# Designing a minibinder for a Yersinia response regulator

How do you grip a surface that mixes oily side chains, acidic groups and the edge of a strand? The first need covering, while the others give up water reluctantly unless offered polar partners. That is the problem posed by our target, a putative two-component response regulator from Yersinia. Every structure and outcome here is a model's prediction, plausible but untested by experiment.

Here is the target: MCNTLVMVVDEHPLIRSAVTALIKRKGEQTLDTGCHLKAIKLITAYKPDLIILEILKQEGLALDFVKKIKAISPRSKILIFSSLRSVIFIRKCLAAGVQGYVNKRESLDNLEGVIDAVLSGHCCFPDIDLSNDTSAMLLM

And here is our starting minibinder: GRLRKVSETTLEVKNSKGERVRARVTIYRDEDADDDNPRYIIRIRTPRGSMLLIPNGRLERLEEVVRSLAN

The predicted pose of the binder on its target:
């Protein structure tokens, strides 16, 4: 029996529904919203174990949102599910305390694997160059 | 942290669709970690992409994780 709560924050209804269905098929409980303001209220109330977060447009606003989540629910794991492919942005997410990152252009099957890794207590990111700074962030 | 490659192998796994996929798994060890508290980074390369996995101190169920990432 598992009572893991996984939250999906994604404004695209079909993507949100597909991700929610994937989570339910795994036997986990789920919450979802397309609205960032509602997401903050739900996170405050329910403190989900994992938050799958879509990032749409601006990297700076996305990082501010991640920081706010970590402030209100520091135990929630965060998995970024985004169309953005910037290595610099991925490193910033890692530095902000994100546990996983999946590019939306990849299949939902890849998202499932990263969800499994993160729920198992691992961090999982796209292959980025292993500089000394990147290695230090990953091993913290 | 200076990383040292400690293993590189190919795993053949059956993904969730039943397809046999070859995954190249490279394990790096953090040279600054002591033997009592080892730290690793694992690079997993499949035909669908390459991912970095940072285990929480344990390497249990690595094949299951590789299988899921091979989708």
């Amino acid at each position: 029996m598992c009572n893991t709560l996984v939250m999906v924050v994604d404004e695209h209804p079909l993507i949100r529904s597909a991700v929610t269905a994937l989570i339910k098929r795994k036997g986990e409980q789920t919450l979802d919203t397309g609205c960032h303001l509602k997401a903050i209220k739900l996170i405050t109330a329910y403190k989900p174990d994992l938050i799958i977060l879509e990032i749409l447009k601006q990297e700076g606003l996305a990082l501010d949102f991640v920081k706010k989540i970590k402030a209100i629910s520091p135990r929630s794991k965060i998995l970024i599910f985004s169309s953005l492919r910037s290595v610099i942005f991925i490193r910033k997410c890692l530095a902000a305390g994100v546990q996983g990152y999946v590019n939306k252009r990849e299949s939902l099957d890849n998202l499932e694997g990263v969800i499994d890794a993160v729920l198992s207590g691992h961090c999982c990111f796209p292959d980025i160059d292993l500089s000394n700074d990147t290695s230090a962030m990953l091993l913290m | 942290g200076r990383l040292r490659k400690v293993s590189e192998t190919t795993l053949e796994v059956k993904n969730s669709k039943g397809e046999r996929v070859r995954a190249r798994v490279t394990i790096y060890r953090d040279e600054d970690a002591d033997d009592d508290n080892p730290r690793y980074i694992i690079r997993i390369r499949t035909p669908r992409g390459s991912m970095l996995l940072i285990p929480n101190g344990r390497l249990e169920r690595l094949e299951e994780v590789v299988r899921s990432l091979a989708n």

The binder lays its fourth strand alongside a target strand, with its sheet and helix reaching neighboring patches. Each round changes the running best, and only improvements are kept. The binder has 71 residues, so higher numbers always belong to the target.

## Round 1: K17Q + Y28A

We begin with K17Q + Y28A, a predicted loss. The binder's Lys17, in a loop, forms a salt bridge with target Asp109 that neutral glutamine cannot. On the second strand, alanine gives up Tyr28's contact with target Leu130. Either change could be responsible.

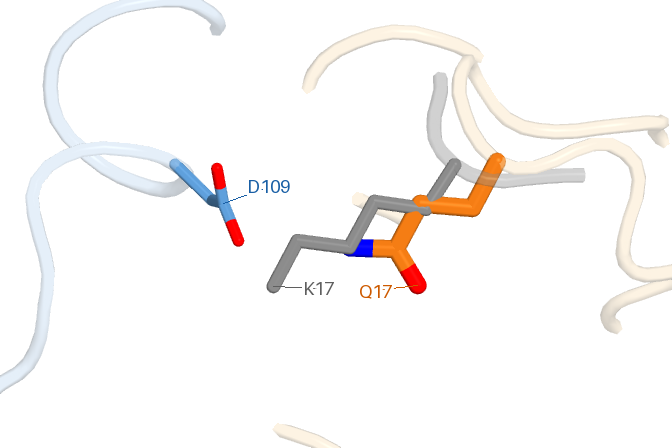
K17Q beside target Asp109, with the old side chain gray, the new one orange and target residues blue. Only one of the repeated predictions is pictured each time, with dashes for its possible hydrogen bonds; the text follows the consensus of the predictions, so the two can differ.

## Round 2: I41D + N71Q

With I41D + N71Q, predicted binding is weaker. Ile41, on the binder's third strand, nestles against target Leu130, Leu138 and Leu139. Aspartate holds none of them, plausibly because burying a charge among leucines is costly. The binder's last residue also loosens its contact with Asp109.

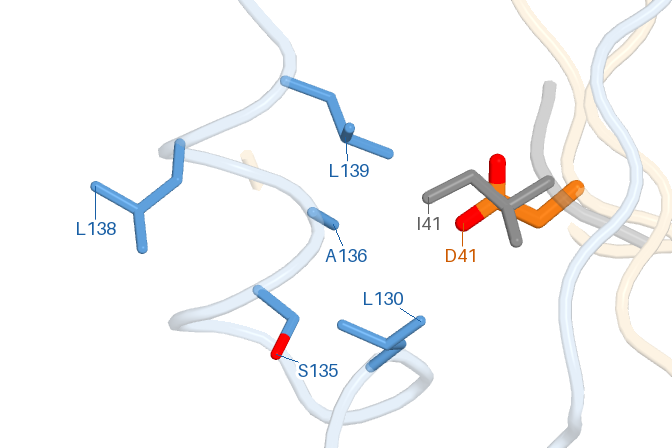
I41D with target Leu130, Ser135, Leu138 and Leu139.

## Round 3: R20T + A33S

R20T + A33S is favored by the calculation and becomes the running best. Neither position, one on the second strand and one in a loop, steadily touches the target before or after. Binder Arg43 gains contact with Leu130, but the contacts offer no clear explanation.

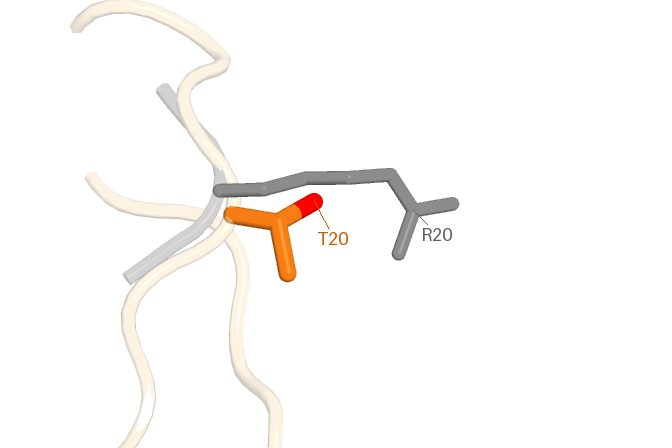
R20T, with no target residue near enough to draw.

## Round 4: D30N

D30N makes a much poorer predicted binder. Asp30, on the binder's second strand, rests against target Leu139, which asparagine only grazes. Binder Arg39 also loses its hydrogen bond to that leucine's backbone, and Tyr28 leaves Leu130. Perhaps the negative charge helps position Arg39.

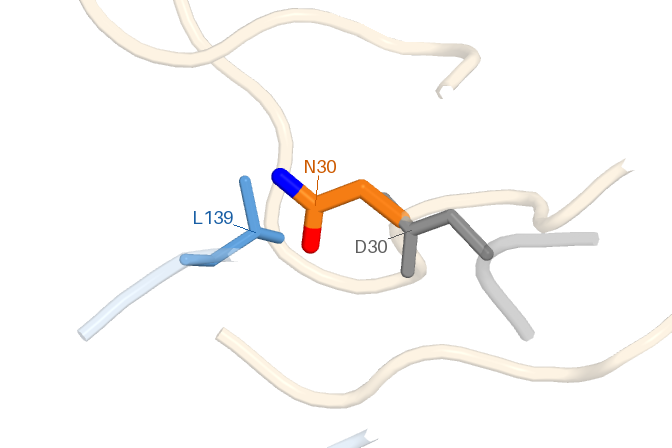
D30N beside target Leu139.

## Round 5: L3V

L3V brings a predicted gain, and we carry it forward. On the binder's first strand, Leu3 touches target Leu130 and Ser135, whereas valine only brushes Ser135 and Leu139. But neighboring Arg2 now meets Ser135 and makes a backbone hydrogen bond to Asn132. The shorter side chain may let this end settle closer.

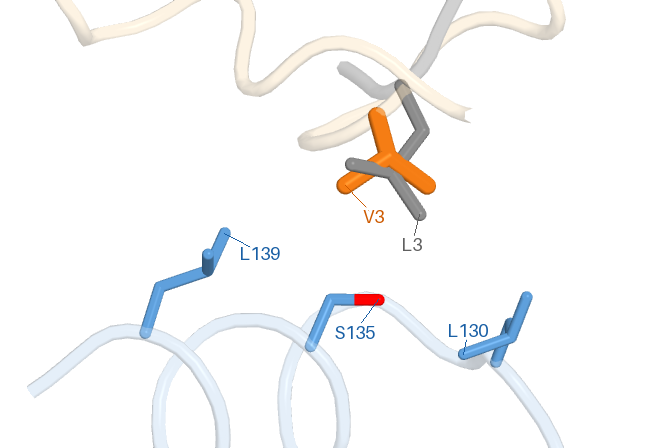
L3V with target Leu130, Ser135 and Leu139.

## Round 6: R39L + L52W

The calculation strongly disfavors R39L + L52W. On the binder's third strand, leucine loses Arg39's hydrogen bond and packing with target Leu139. On the fourth, Trp52 keeps the backbone pairing with Phe125 and adds a hydrogen bond to Asp127. Binder Arg2 loses its new contacts. We cannot separate the two changes' effects.

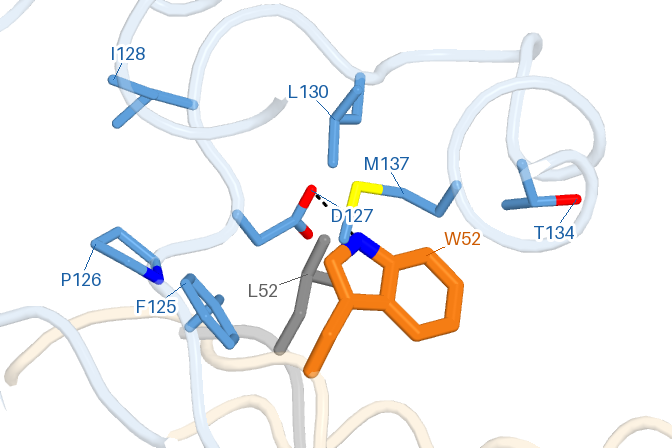
L52W with target Phe125, Asp127 and Leu130.

## Round 7: G1E + N56P

G1E + N56P is more likely to bind, by the model, and both changes join the running best. Binder position 1 hardly reaches target Asn132 either way. In the loop after the fourth strand, proline trades a backbone hydrogen bond to His122 for packing against it, still touching Gly121, and binder Pro55 meets His122 too. Proline may stiffen the loop in a suitable shape, though Glu1 could contribute.

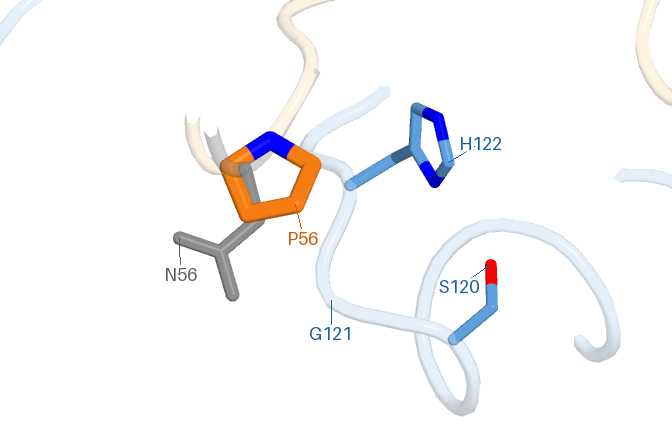
N56P with target Ser120, Gly121 and His122.

## Round 8: L52Q + P56R

L52Q + P56R gives a large predicted loss. Binder Gln52 adds hydrogen bonds to the backbone of target Pro126 and Ile128, and Arg56 replaces proline's packing with a backbone hydrogen bond to His122. Yet the binder shifts, and its Arg2 loses contacts. Extra hydrogen bonds need not pay, since polar groups must shed water to form them.

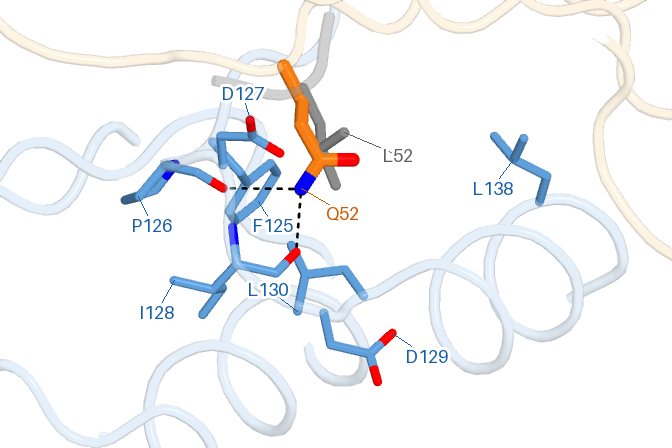
L52Q with target Phe125 through Leu130 and Leu138.

## Round 9: S16R + R39V

Predicted binding is far weaker with S16R + R39V. In a binder loop, Arg16 forms salt bridges with target Glu112 and Asp116, where serine only skimmed Asp109. Val39, however, loses the hydrogen bond to Leu139. The new bridges apparently cannot make up for it.

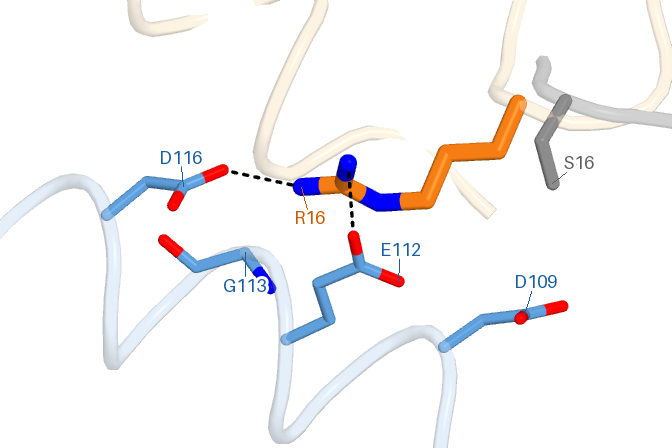
S16R with target Asp109, Glu112 and Asp116.

## Round 10: K17R

K17R leaves predicted binding essentially unchanged, so lysine stays. In the running best, Lys17 scarcely reaches target Asp109, and arginine restores the salt bridge. Competition from water may leave that bridge worth little.

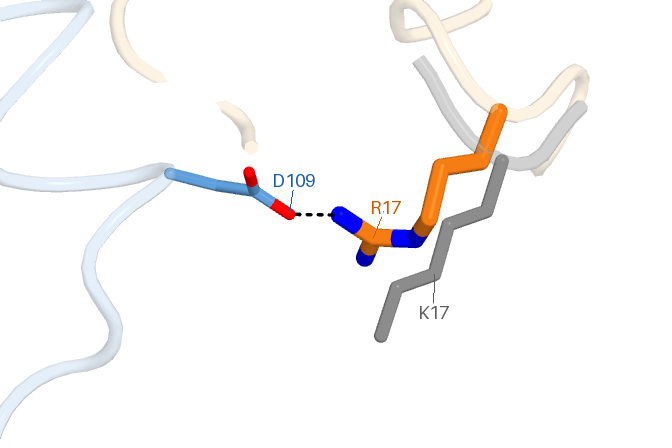
K17R beside target Asp109.

## Round 11: V3L + P56A

V3L + P56A is much less likely to bind, by the model. Binder Leu3 regains target Leu130, but Arg2 lets go of Asn132 and Ser135, mirroring round 5. Ala56 makes a backbone hydrogen bond to His122 but lacks proline's packing. Both changes plausibly cost something.

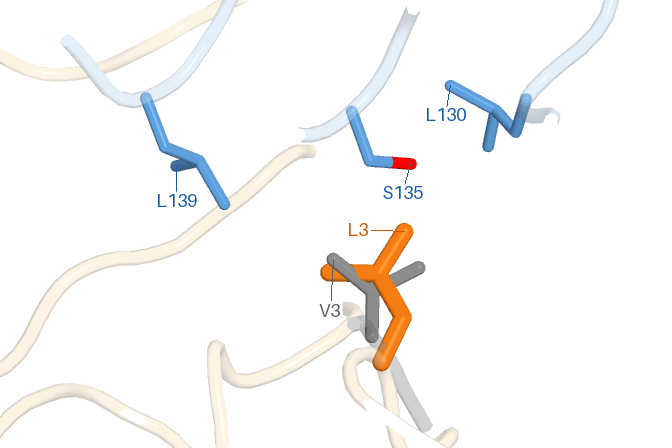
V3L with target Leu130, Ser135 and Leu139.

## Round 12: R39N + M51H

R39N + M51H is heavily disfavored by the calculation. On the binder's fourth strand, histidine replaces a loosely engaged methionine, hydrogen bonding to target Asn110 and touching Cys124. Asn39, though polar, seems too short to keep arginine's bond to the Leu139 backbone.

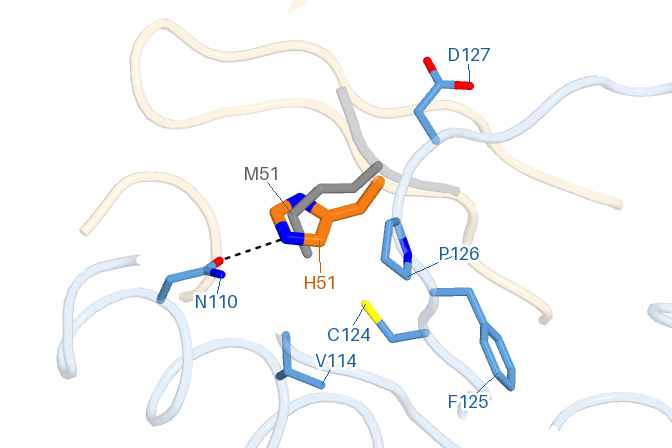
M51H with target Asn110, Cys124 and Phe125.

## Round 13: R43Q + L53F

R43Q + L53F yields a far poorer predicted binder. On the binder's third strand, glutamine reduces Arg43's salt bridge with target Asp127 to a hydrogen bond and loses Leu130. On the fourth, position 53 swaps His122 for Ala117 and Cys124. Binder Leu69 loses its contacts, including Cys124, perhaps crowded out by the new ring.

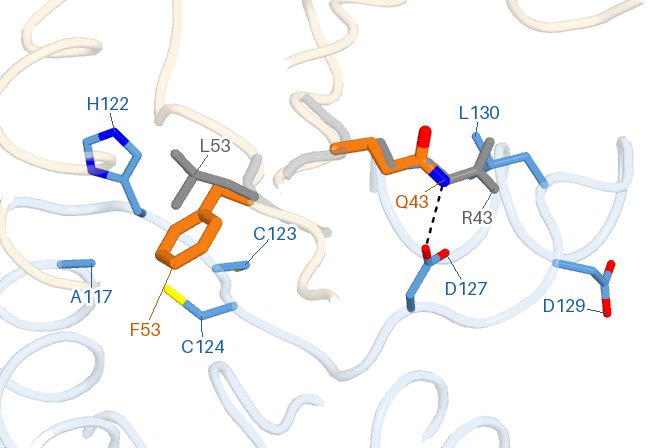
L53F and R43Q with target Ala117, His122, Cys124, Asp127 and Leu130.

## Round 14: V3W + P56F

For V3W + P56F, the predicted loss is large. Binder position 3 moves from target Ser135 to Leu138, and position 56 leaves Gly121 and His122 for Cys123. Binder Arg2 again releases Asn132 and Ser135. Both rings find partners, but their bulk may disturb the earlier fit.

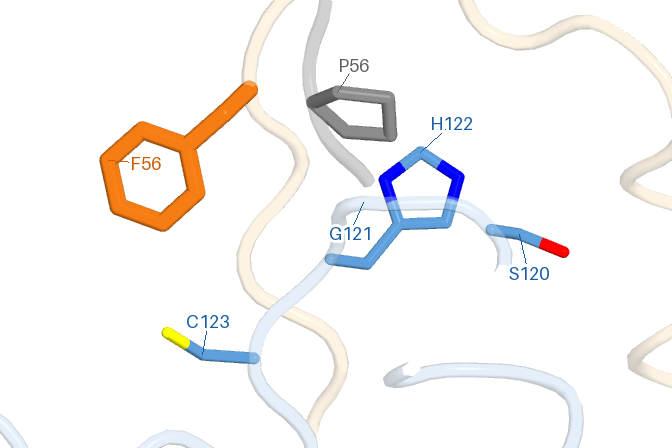
P56F with target Ser120 through Cys123.

## Round 15: Y28N

Y28N weakens predicted binding. The binder's tyrosine lies against target Leu130, while asparagine finds no lasting partner, and binder Arg2 loses Asn132 and Ala136. This single change suggests that the ring's cover matters, consistent with the alanine in round 1.

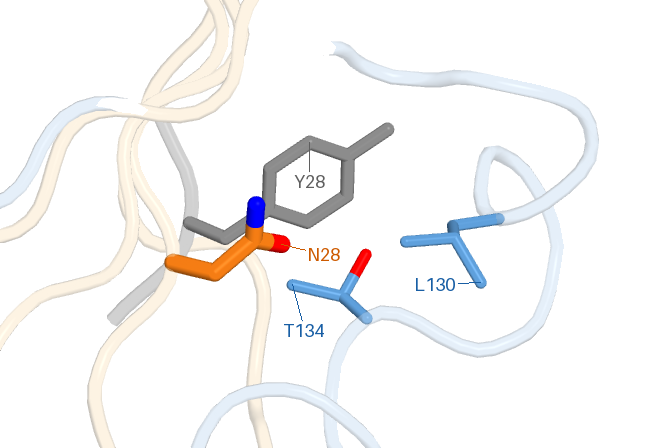
Y28N with target Leu130 and Thr134.

## Round 16: I41S + L69F

By the model, I41S + L69F is far less likely to bind. Beforehand, binder Ile41 covers the target's leucine patch, and Leu69, on the binder's helix, sits against Gly113, Val114 and Cys124. Afterward, the binder cannot be placed reliably, so we have no new contacts to read. Serine may be too small and polar, or phenylalanine too bulky.

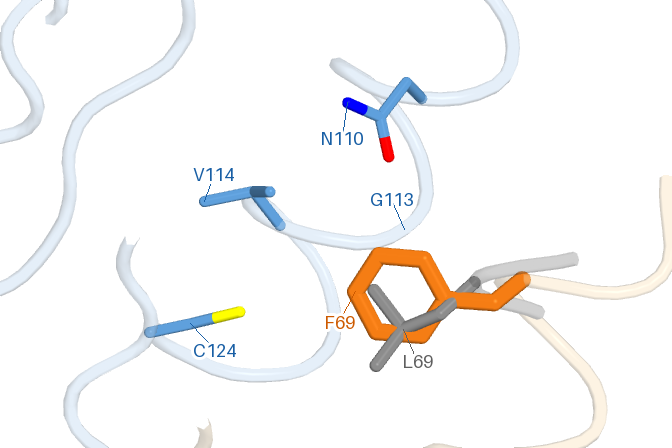
L69F with target Gly113, Val114 and Cys124.

## Round 17: R39V + N71R

R39V + N71R produces a steep predicted loss. At the binder's end, Arg71 keeps contact with target Asp109 and adds salt bridges to Glu112 and Asp116, but approaches the target's positively charged Lys26. Val39 loses the Leu139 hydrogen bond. Every replacement of Arg39 so far accompanies a large loss, although none is tested alone.

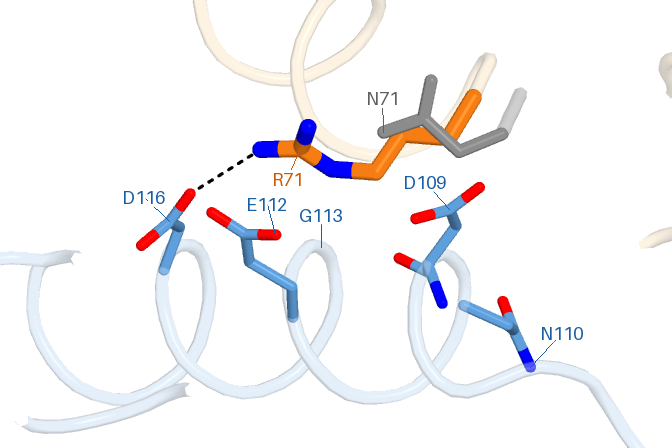
N71R with target Asp109, Glu112 and Asp116.

## Round 18: D30R + L69M

With D30R + L69M, predicted binding is much weaker. Binder Met69 touches the same target residues as leucine, whereas Arg30 abandons Leu139, and Arg2 loses Asn132 and Ser135. Given round 4, removing Asp30 is the likelier cause, though methionine may share the blame.

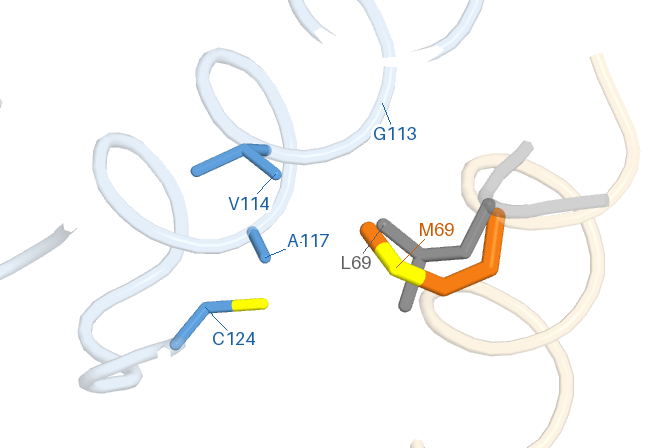
L69M with target Gly113, Val114, Ala117 and Cys124.

## Round 19: R43D

R43D is sharply disfavored by the calculation. Binder Arg43 pairs with target Asp127 and leans on Leu130. Aspartate loses both interactions and puts a negative charge near Asp127, probably repelling it. Binder Arg2 also comes away from Asn132 and Ser135.

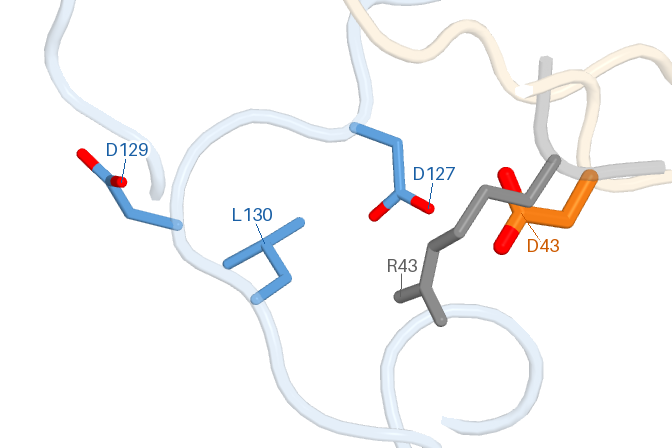
R43D with target Asp127, Asp129 and Leu130.

## What this target wants

The overall best carries G1E + L3V + R20T + A33S + N56P, from rounds 3, 5 and 7. It is a far better predicted binder than the start, with a confidently modelled interface.

Here is its sequence: ERVRKVSETTLEVKNSKGETVRARVTIYRDEDSDDDNPRYIIRIRTPRGSMLLIPPGRLERLEEVVRSLAN

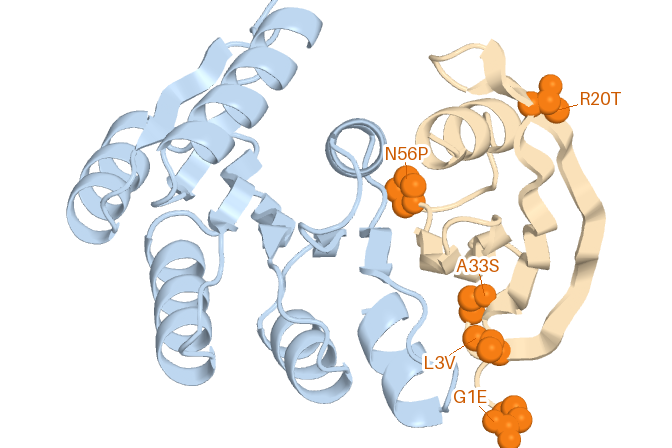
The final complex, with the target pale blue, the binder pale orange and side chains that differ from the start as orange spheres.

The predictions favor a binder that pairs with the target's backbone, here through Ser50, Leu52 and Ile54 opposite target Asp127, Phe125 and Cys123. Beside that pairing, they favor hydrophobic cover for target Leu130, Leu138 and Leu139: an aromatic ring at binder position 28 and, judging from paired changes, aliphatic side chains at 41 and 52.

They also favor precisely placed charges on the binder: Arg43 facing target Asp127, with Asp30 and Arg39 at Leu139. Single changes support Arg43 and Asp30, while the case for Arg39 rests on repeated pairs. Around the edges, the model prefers a compact valine at 3 with Arg2 engaged, proline at 56 against target Gly121 and His122, and leucine at 69 against the target's helix.

By these predictions, you should avoid small polar residues over the leucine patch, negative charge facing Asp127, and extra bulk at positions 3 and 56. And avoid giving up Arg39 for salt bridges at the rim, a trade that the calculation strongly disfavors each time.